Researcher: The target is a carrier domain of erythronolide synthase EryA2, from Saccharopolyspora erythraea, and the binder is an antibody Fv.

The target sequence is: ENLLELVANAVAEVLGHESAAEINVRRAFSELGLDSLNAMALRKRLSASTGLRLPASLVFDHPTVTALAQHLRARL

The starting design is: VH: QVQLVQSGAEVKKPGASVKVSCKGSGYTFTDDPVHWVRQAPGQRLEWIGEIDPLFDDTRYNQKFKGRVTLTVDISASTAYMELSSLRSEDTAVYYCARDDKDIDAVDIWGQGTLVTVSS VL: DVVMTQSPLSLPVTPGEPASISCRSSQSLRQNPDYNALNWYLQKPGQSPQLLIYGASNRYSGVPDRFSGSGSGTDFTLKISRVEAEDVGVYYCMQGYMYPLTFGQGTKVEIK

Where does the antibody sit?

Modeller: The site includes the target's helical residues L37, M40, R43, K44, S47, H71 and R75, and loop residues G51, L52, R53, P55 and A56. All structures and outcomes here are computed predictions, not measurements. Target residues have no prefix, while H: and L: mark the antibody's heavy and light chains, each numbered sequentially. Every trial is compared with the parent, the best design so far.

Researcher: What happens with L:Y97E and L:M98Y in CDR-L3?

Modeller: The pair is strongly disfavored by the calculation. In the parent, L:Y97 lies against L52 and R75 and hydrogen-bonds with R53 and R75, while L:M98 touches L52. The variant cannot be placed reliably, so it offers no contacts to interpret, and neither swap can be blamed alone.

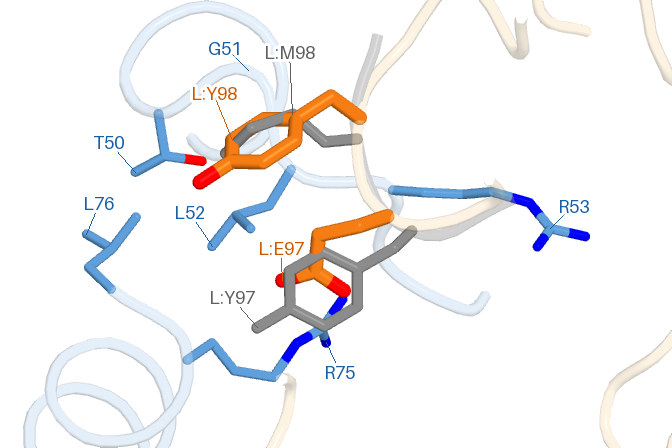
L:Y97E and L:M98Y near L52, R53 and R75, with old side chains gray, new ones orange and target residues blue. Dashes in these pictures mark polar contacts in a single prediction; the text follows the consensus of the predictions, so the two can differ.

Researcher: And L:N32F in CDR-L1?

Modeller: The predicted effect is negative. The asparagine only grazes H71, whereas phenylalanine rests against D61 and H62, and L:Q31 gains a hydrogen bond to the R53 backbone. Covering charged D61 with a nonpolar ring may cost more than the added contact returns.

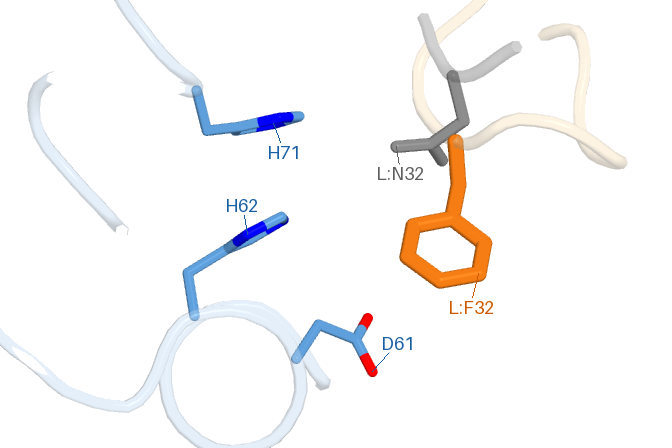
L:N32F with target residues D61, H62 and H71.

Researcher: How about H:K101L in CDR-H3 with L:Q31E in CDR-L1?

Modeller: Together their predicted effect is neutral. Leucine removes a positive charge near R43 and R53 and touches A56. Glutamate keeps the glutamine's contact with R75 and adds a salt bridge. Both look helpful, so the contacts don't explain the flat result.

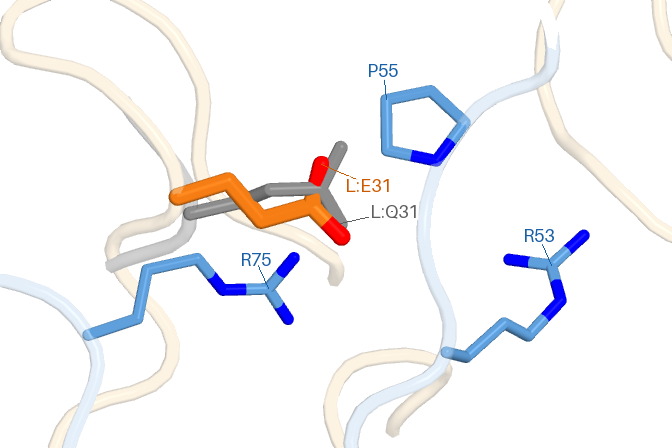
L:Q31E with target residues R53, P55 and R75.

Researcher: What about L:Q31W with L:G96R in CDR-L3?

Modeller: The calculation has no preference between this and the parent. Tryptophan spreads beyond R75 to L52, L54, P55, L58 and H71. Arginine, however, replaces the glycine's backbone hydrogen bond to R53 with a nearby like charge, and L:M98 leaves L52. Gains and losses may cancel.

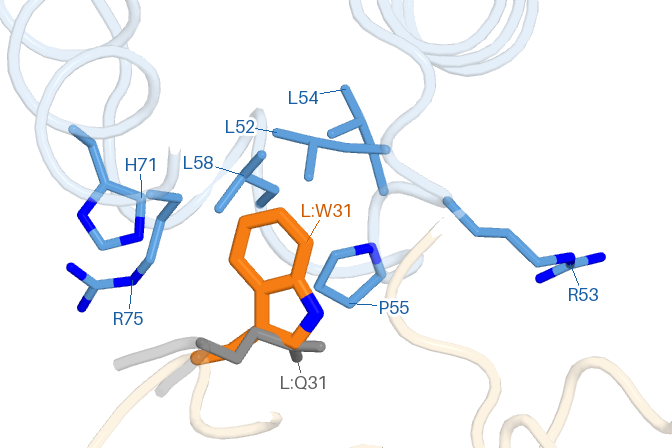
L:Q31W with target residues including L52, L54, P55, L58, H71 and R75.

Researcher: And H:A105Q in CDR-H3 with L:Y99D in CDR-L3?

Modeller: This trial is slightly disfavored. H:A105 brushes R53, while glutamine finds no lasting contact. Aspartate keeps the backbone hydrogen bond to G51 but trades the tyrosine's packing against L52 and R53 for a salt bridge to R53. The ring may be worth more than the charge, though the swaps aren't separated.

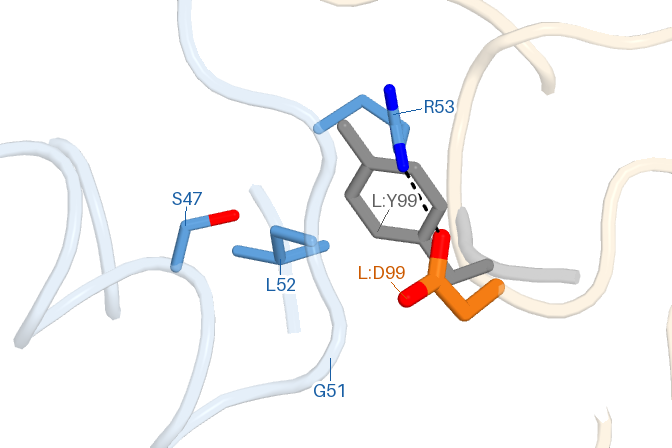
L:Y99D with target residues S47, G51, L52 and R53.

Researcher: What does L:Q31H do?

Modeller: Its predicted effect is negative. The packing shifts from R75 to L54 and P55, and the histidine hydrogen-bonds to the R53 backbone. Its own backbone bonds to R75, while L:Y97 loses its packing and backbone hydrogen bond there. Disturbing that tyrosine plausibly outweighs the gains.

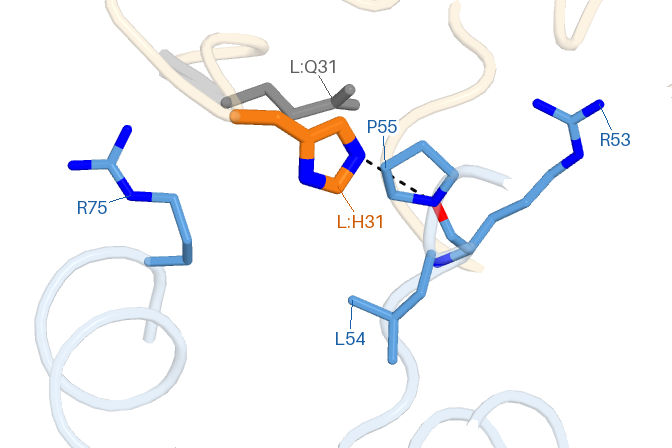
L:Q31H with target residues R53, L54, P55 and R75.

Researcher: And H:K101P?

Modeller: The prediction is essentially unchanged. Proline removes the charge near R43 and R53 and makes no consistent contact itself. As in the leucine trial, relieving that apparent repulsion brings no benefit, suggesting that the lysine costs little.

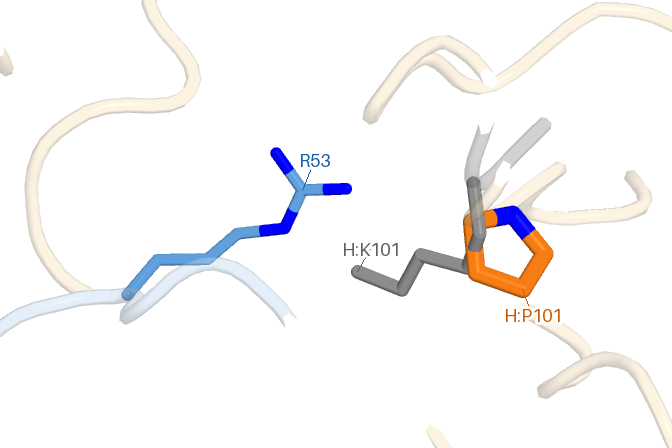
H:K101P with target residue R53.

Researcher: How does L:Q31N fare?

Modeller: The calculation disfavors it heavily. The shorter amide still touches R75 and even hydrogen-bonds to it. Elsewhere, H:D52 loses its salt bridge to K44, and hydrogen bonds from L:G96 to R53 and from L:Y97 to the R75 backbone disappear. New heavy-chain contacts form with M40, R43 and K44, so the cost may lie in a shift across the whole interface.

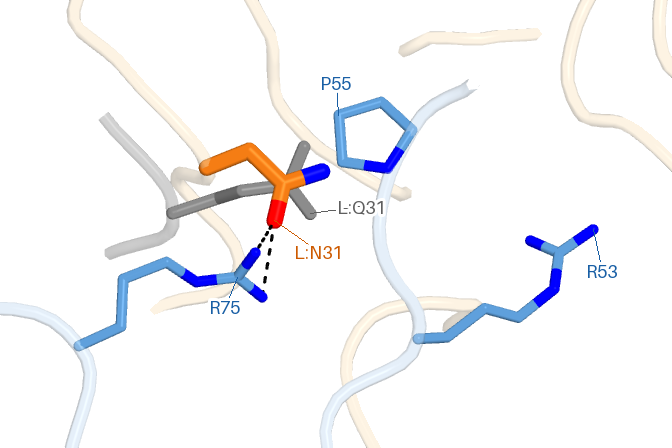
L:Q31N with target residues R53, P55 and R75.

Researcher: What about H:D104S in CDR-H3 with L:Q31V?

Modeller: The predicted effect of the pair is negative. Valine still lies against R75, but serine gives up the aspartate's contact with P55 and only skims R53. That loss could matter, although valine's lack of a polar group could too.

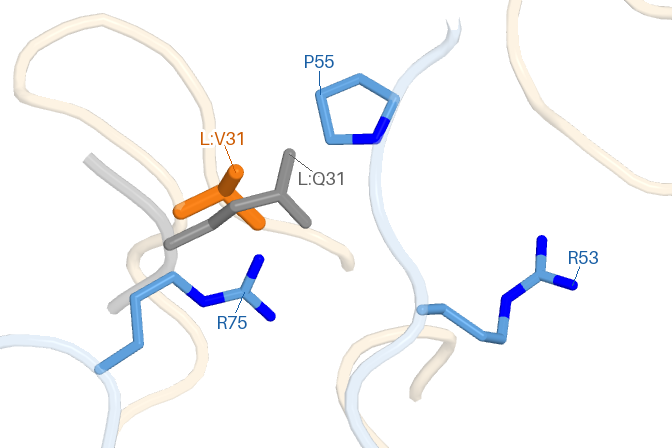
L:Q31V with target residues R53, P55 and R75.

Researcher: And L:Q31E with L:G96D?

Modeller: That combination is disfavored. Glutamate adds a salt bridge to R75, and aspartate replaces the glycine's backbone hydrogen bond to R53 with packing and a salt bridge. The charges are complementary, and the contacts offer no clear reason for the decline.

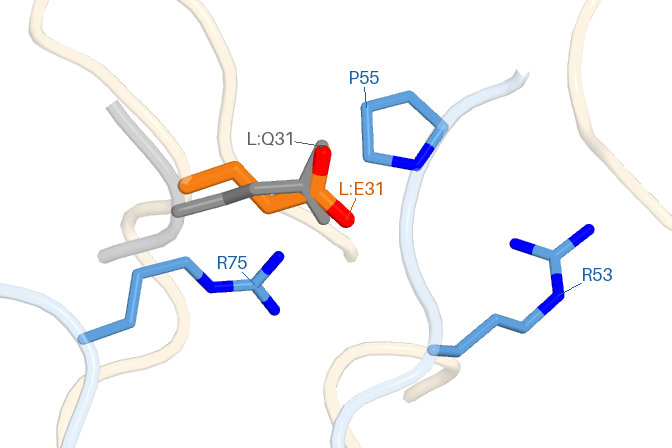
L:Q31E with target residues R53, P55 and R75.

Researcher: What happens with H:R59Y in CDR-H2?

Modeller: It has a negative predicted effect. Arginine hydrogen-bonds to S47, whereas tyrosine bonds to R43. The heavy chain gains contacts with R53 and M40, but the H:D52 salt bridge to K44 and the L:G96 hydrogen bond to R53 are lost. The arginine may help hold the antibody in register.

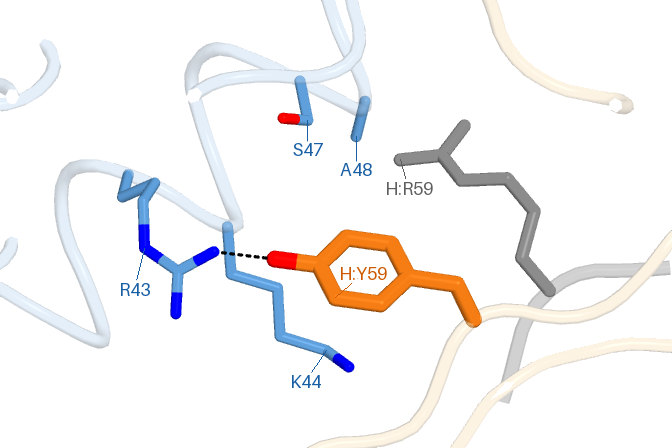
H:R59Y with target residues R43, K44, S47 and A48.

Researcher: And L:Q31E by itself?

Modeller: It is neither favored nor disfavored. The R75 contact remains and gains a salt bridge, which may only repay the cost of taking water away from the charges. By comparison, the decline when it is paired with L:G96D points to the aspartate, at least in that combination.

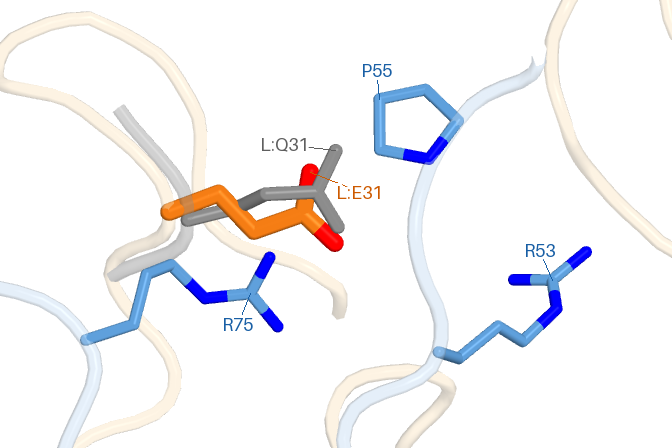
L:Q31E with target residues R53, P55 and R75.

Researcher: How about H:D52V in CDR-H2 with L:N32S?

Modeller: The predicted effect is strongly negative. Valine loses the aspartate's packing and salt bridge with K44, and serine loses the asparagine's faint touch on H71. The K44 interaction seems the likelier cause, but this trial doesn't isolate it.

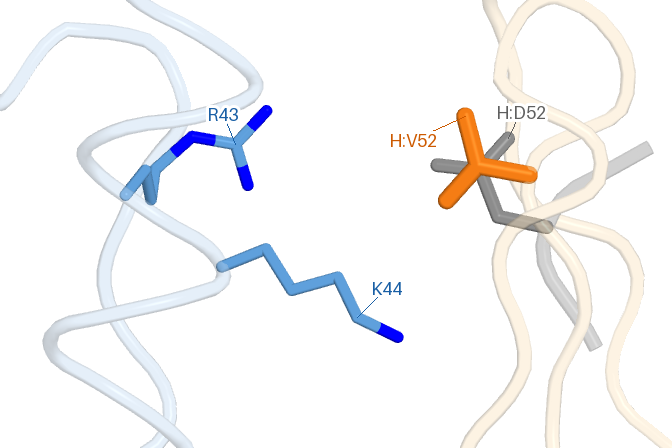
H:D52V with target residues R43 and K44.

Researcher: What does L:Y97L do?

Modeller: It is sharply disfavored by the calculation, which finds no dependable arrangement for the complex. Leucine is hydrophobic, but lacks the ring that lies against L52 and R75 and the hydroxyl that bonds to the R75 backbone. This single swap suggests that the tyrosine is an anchor. The starting design remains the parent.

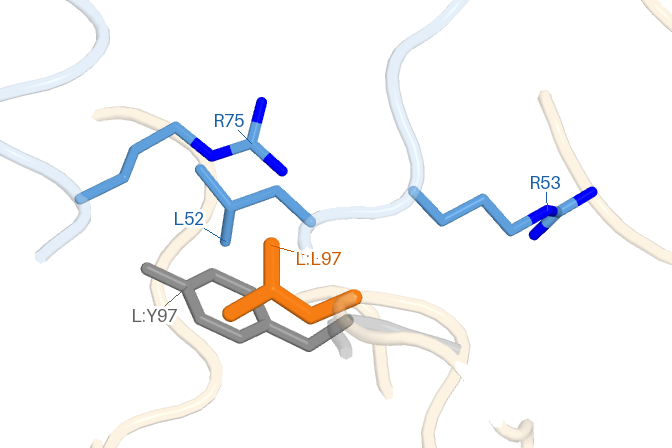
L:Y97L with target residues L52, R53 and R75.

Researcher: And H:F55D in CDR-H2?

Modeller: This swap is favored by the calculation, and the variant becomes the parent. Phenylalanine lies across L37, M40 and K44, and aspartate exchanges that packing for a salt bridge to K44. With H:D52 and H:D57 already near that lysine, the position seems better suited to an acid than to a large ring.

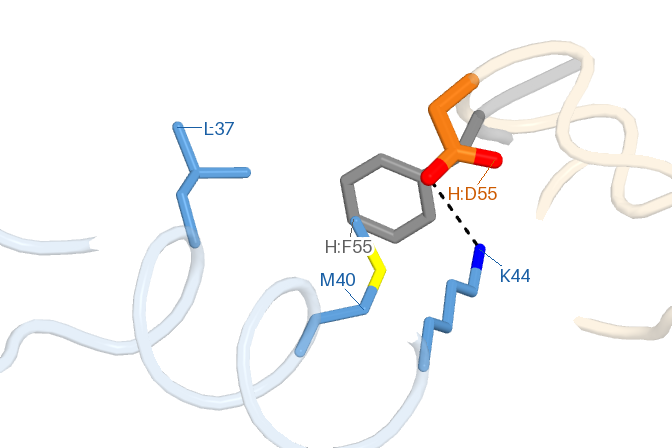
H:F55D with target residues L37, M40 and K44.

Researcher: On that parent, what about H:L54F in CDR-H2 with L:G96D?

Modeller: The predicted effect is positive, and both swaps carry forward. Leucine touches only M40, while phenylalanine covers L37 as well, a nonpolar patch that suits an aromatic ring. Aspartate trades the backbone hydrogen bond to R53 for a salt bridge, and H:E50 and L:L101 also engage R53. Given the earlier L:G96D result, the ring is a tempting explanation, but neither swap is tested alone.

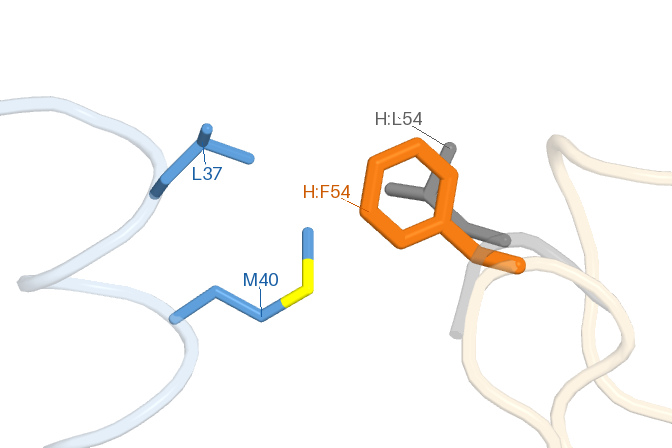
H:L54F with target residues L37 and M40.

Researcher: How does H:A105V fare?

Modeller: It is slightly favored and joins the parent. Alanine has no persistent contact here, and valine only just reaches R53. Around it, the H:D104 backbone bonds to R53, L:D96 settles against that arginine, and H:R59 bonds to the S47 backbone, while H:E50 and L:L101 release R53. The small benefit may be indirect, through the shape of the loop.

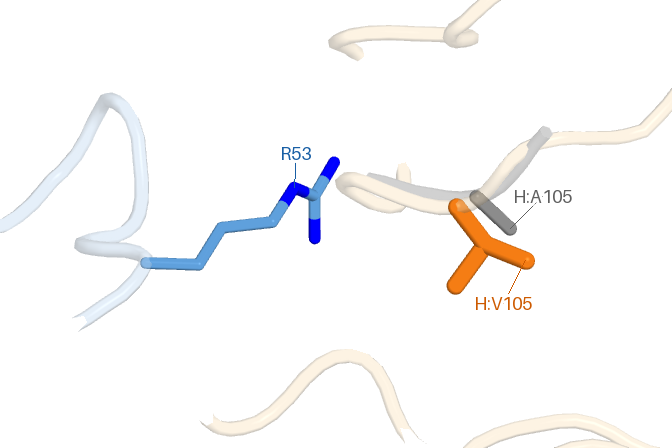
H:A105V with target residue R53.

Researcher: And L:D96Q?

Modeller: The predicted effect is neutral, so the parent keeps its aspartate. Glutamine stays against R53 without the salt bridge. L:Y97 gains a hydrogen bond to R75 and H:K101 is no longer close to R43 and R53, though H:R59 loses its bond to S47. Either the charge matters little or these shifts compensate.

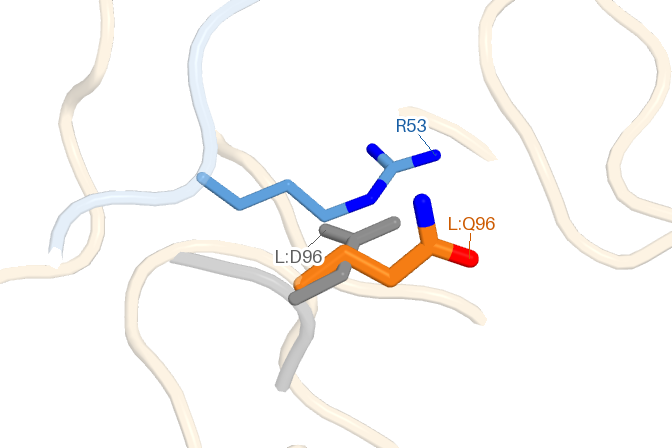
L:D96Q with target residue R53.

Researcher: Which design comes out best overall?

Modeller: The one carrying H:L54F, H:F55D, H:A105V and L:G96D. The calculation strongly favors it over the start, and its interface is predicted with confidence.

Its sequence is: VH: QVQLVQSGAEVKKPGASVKVSCKGSGYTFTDDPVHWVRQAPGQRLEWIGEIDPFDDDTRYNQKFKGRVTLTVDISASTAYMELSSLRSEDTAVYYCARDDKDIDVVDIWGQGTLVTVSS VL: DVVMTQSPLSLPVTPGEPASISCRSSQSLRQNPDYNALNWYLQKPGQSPQLLIYGASNRYSGVPDRFSGSGSGTDFTLKISRVEAEDVGVYYCMQDYMYPLTFGQGTKVEIK

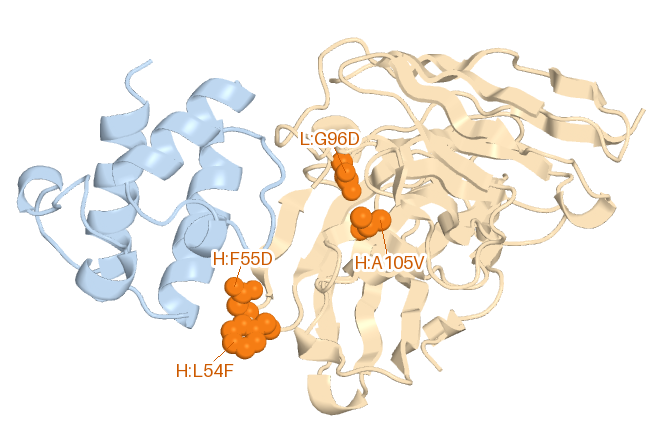
The whole final complex, with the target pale blue, the binder pale orange and side chains that differ from the start as orange spheres.

Researcher: So what does this target want from a binder?

Modeller: The predictions favor a CDR-L3 that pairs its backbone with G51 and R53, with tyrosine at L:97 against L52 and R75 and, more tentatively, tyrosine at L:99. In CDR-H2, they favor aspartates at H:52 and H:55 facing K44, and arginine at H:59 reaching S47. The best design also lays an aromatic ring at H:54 over L37 and M40, keeps H:D104 against P55, and meets R53 with H:D99 and L:D96, although glutamine serves equally at L:96. Valine at H:105 adds a little.

The predictions argue against replacing L:Y97, disturbing the H:D52 salt bridge, or putting phenylalanine at L:32. At L:31, glutamine or glutamate is preferred to asparagine or histidine, while H:101 is tolerant. The site is rich in positive charge, but an extra salt bridge or a broader contact does not by itself improve predicted binding, especially when existing contacts are displaced.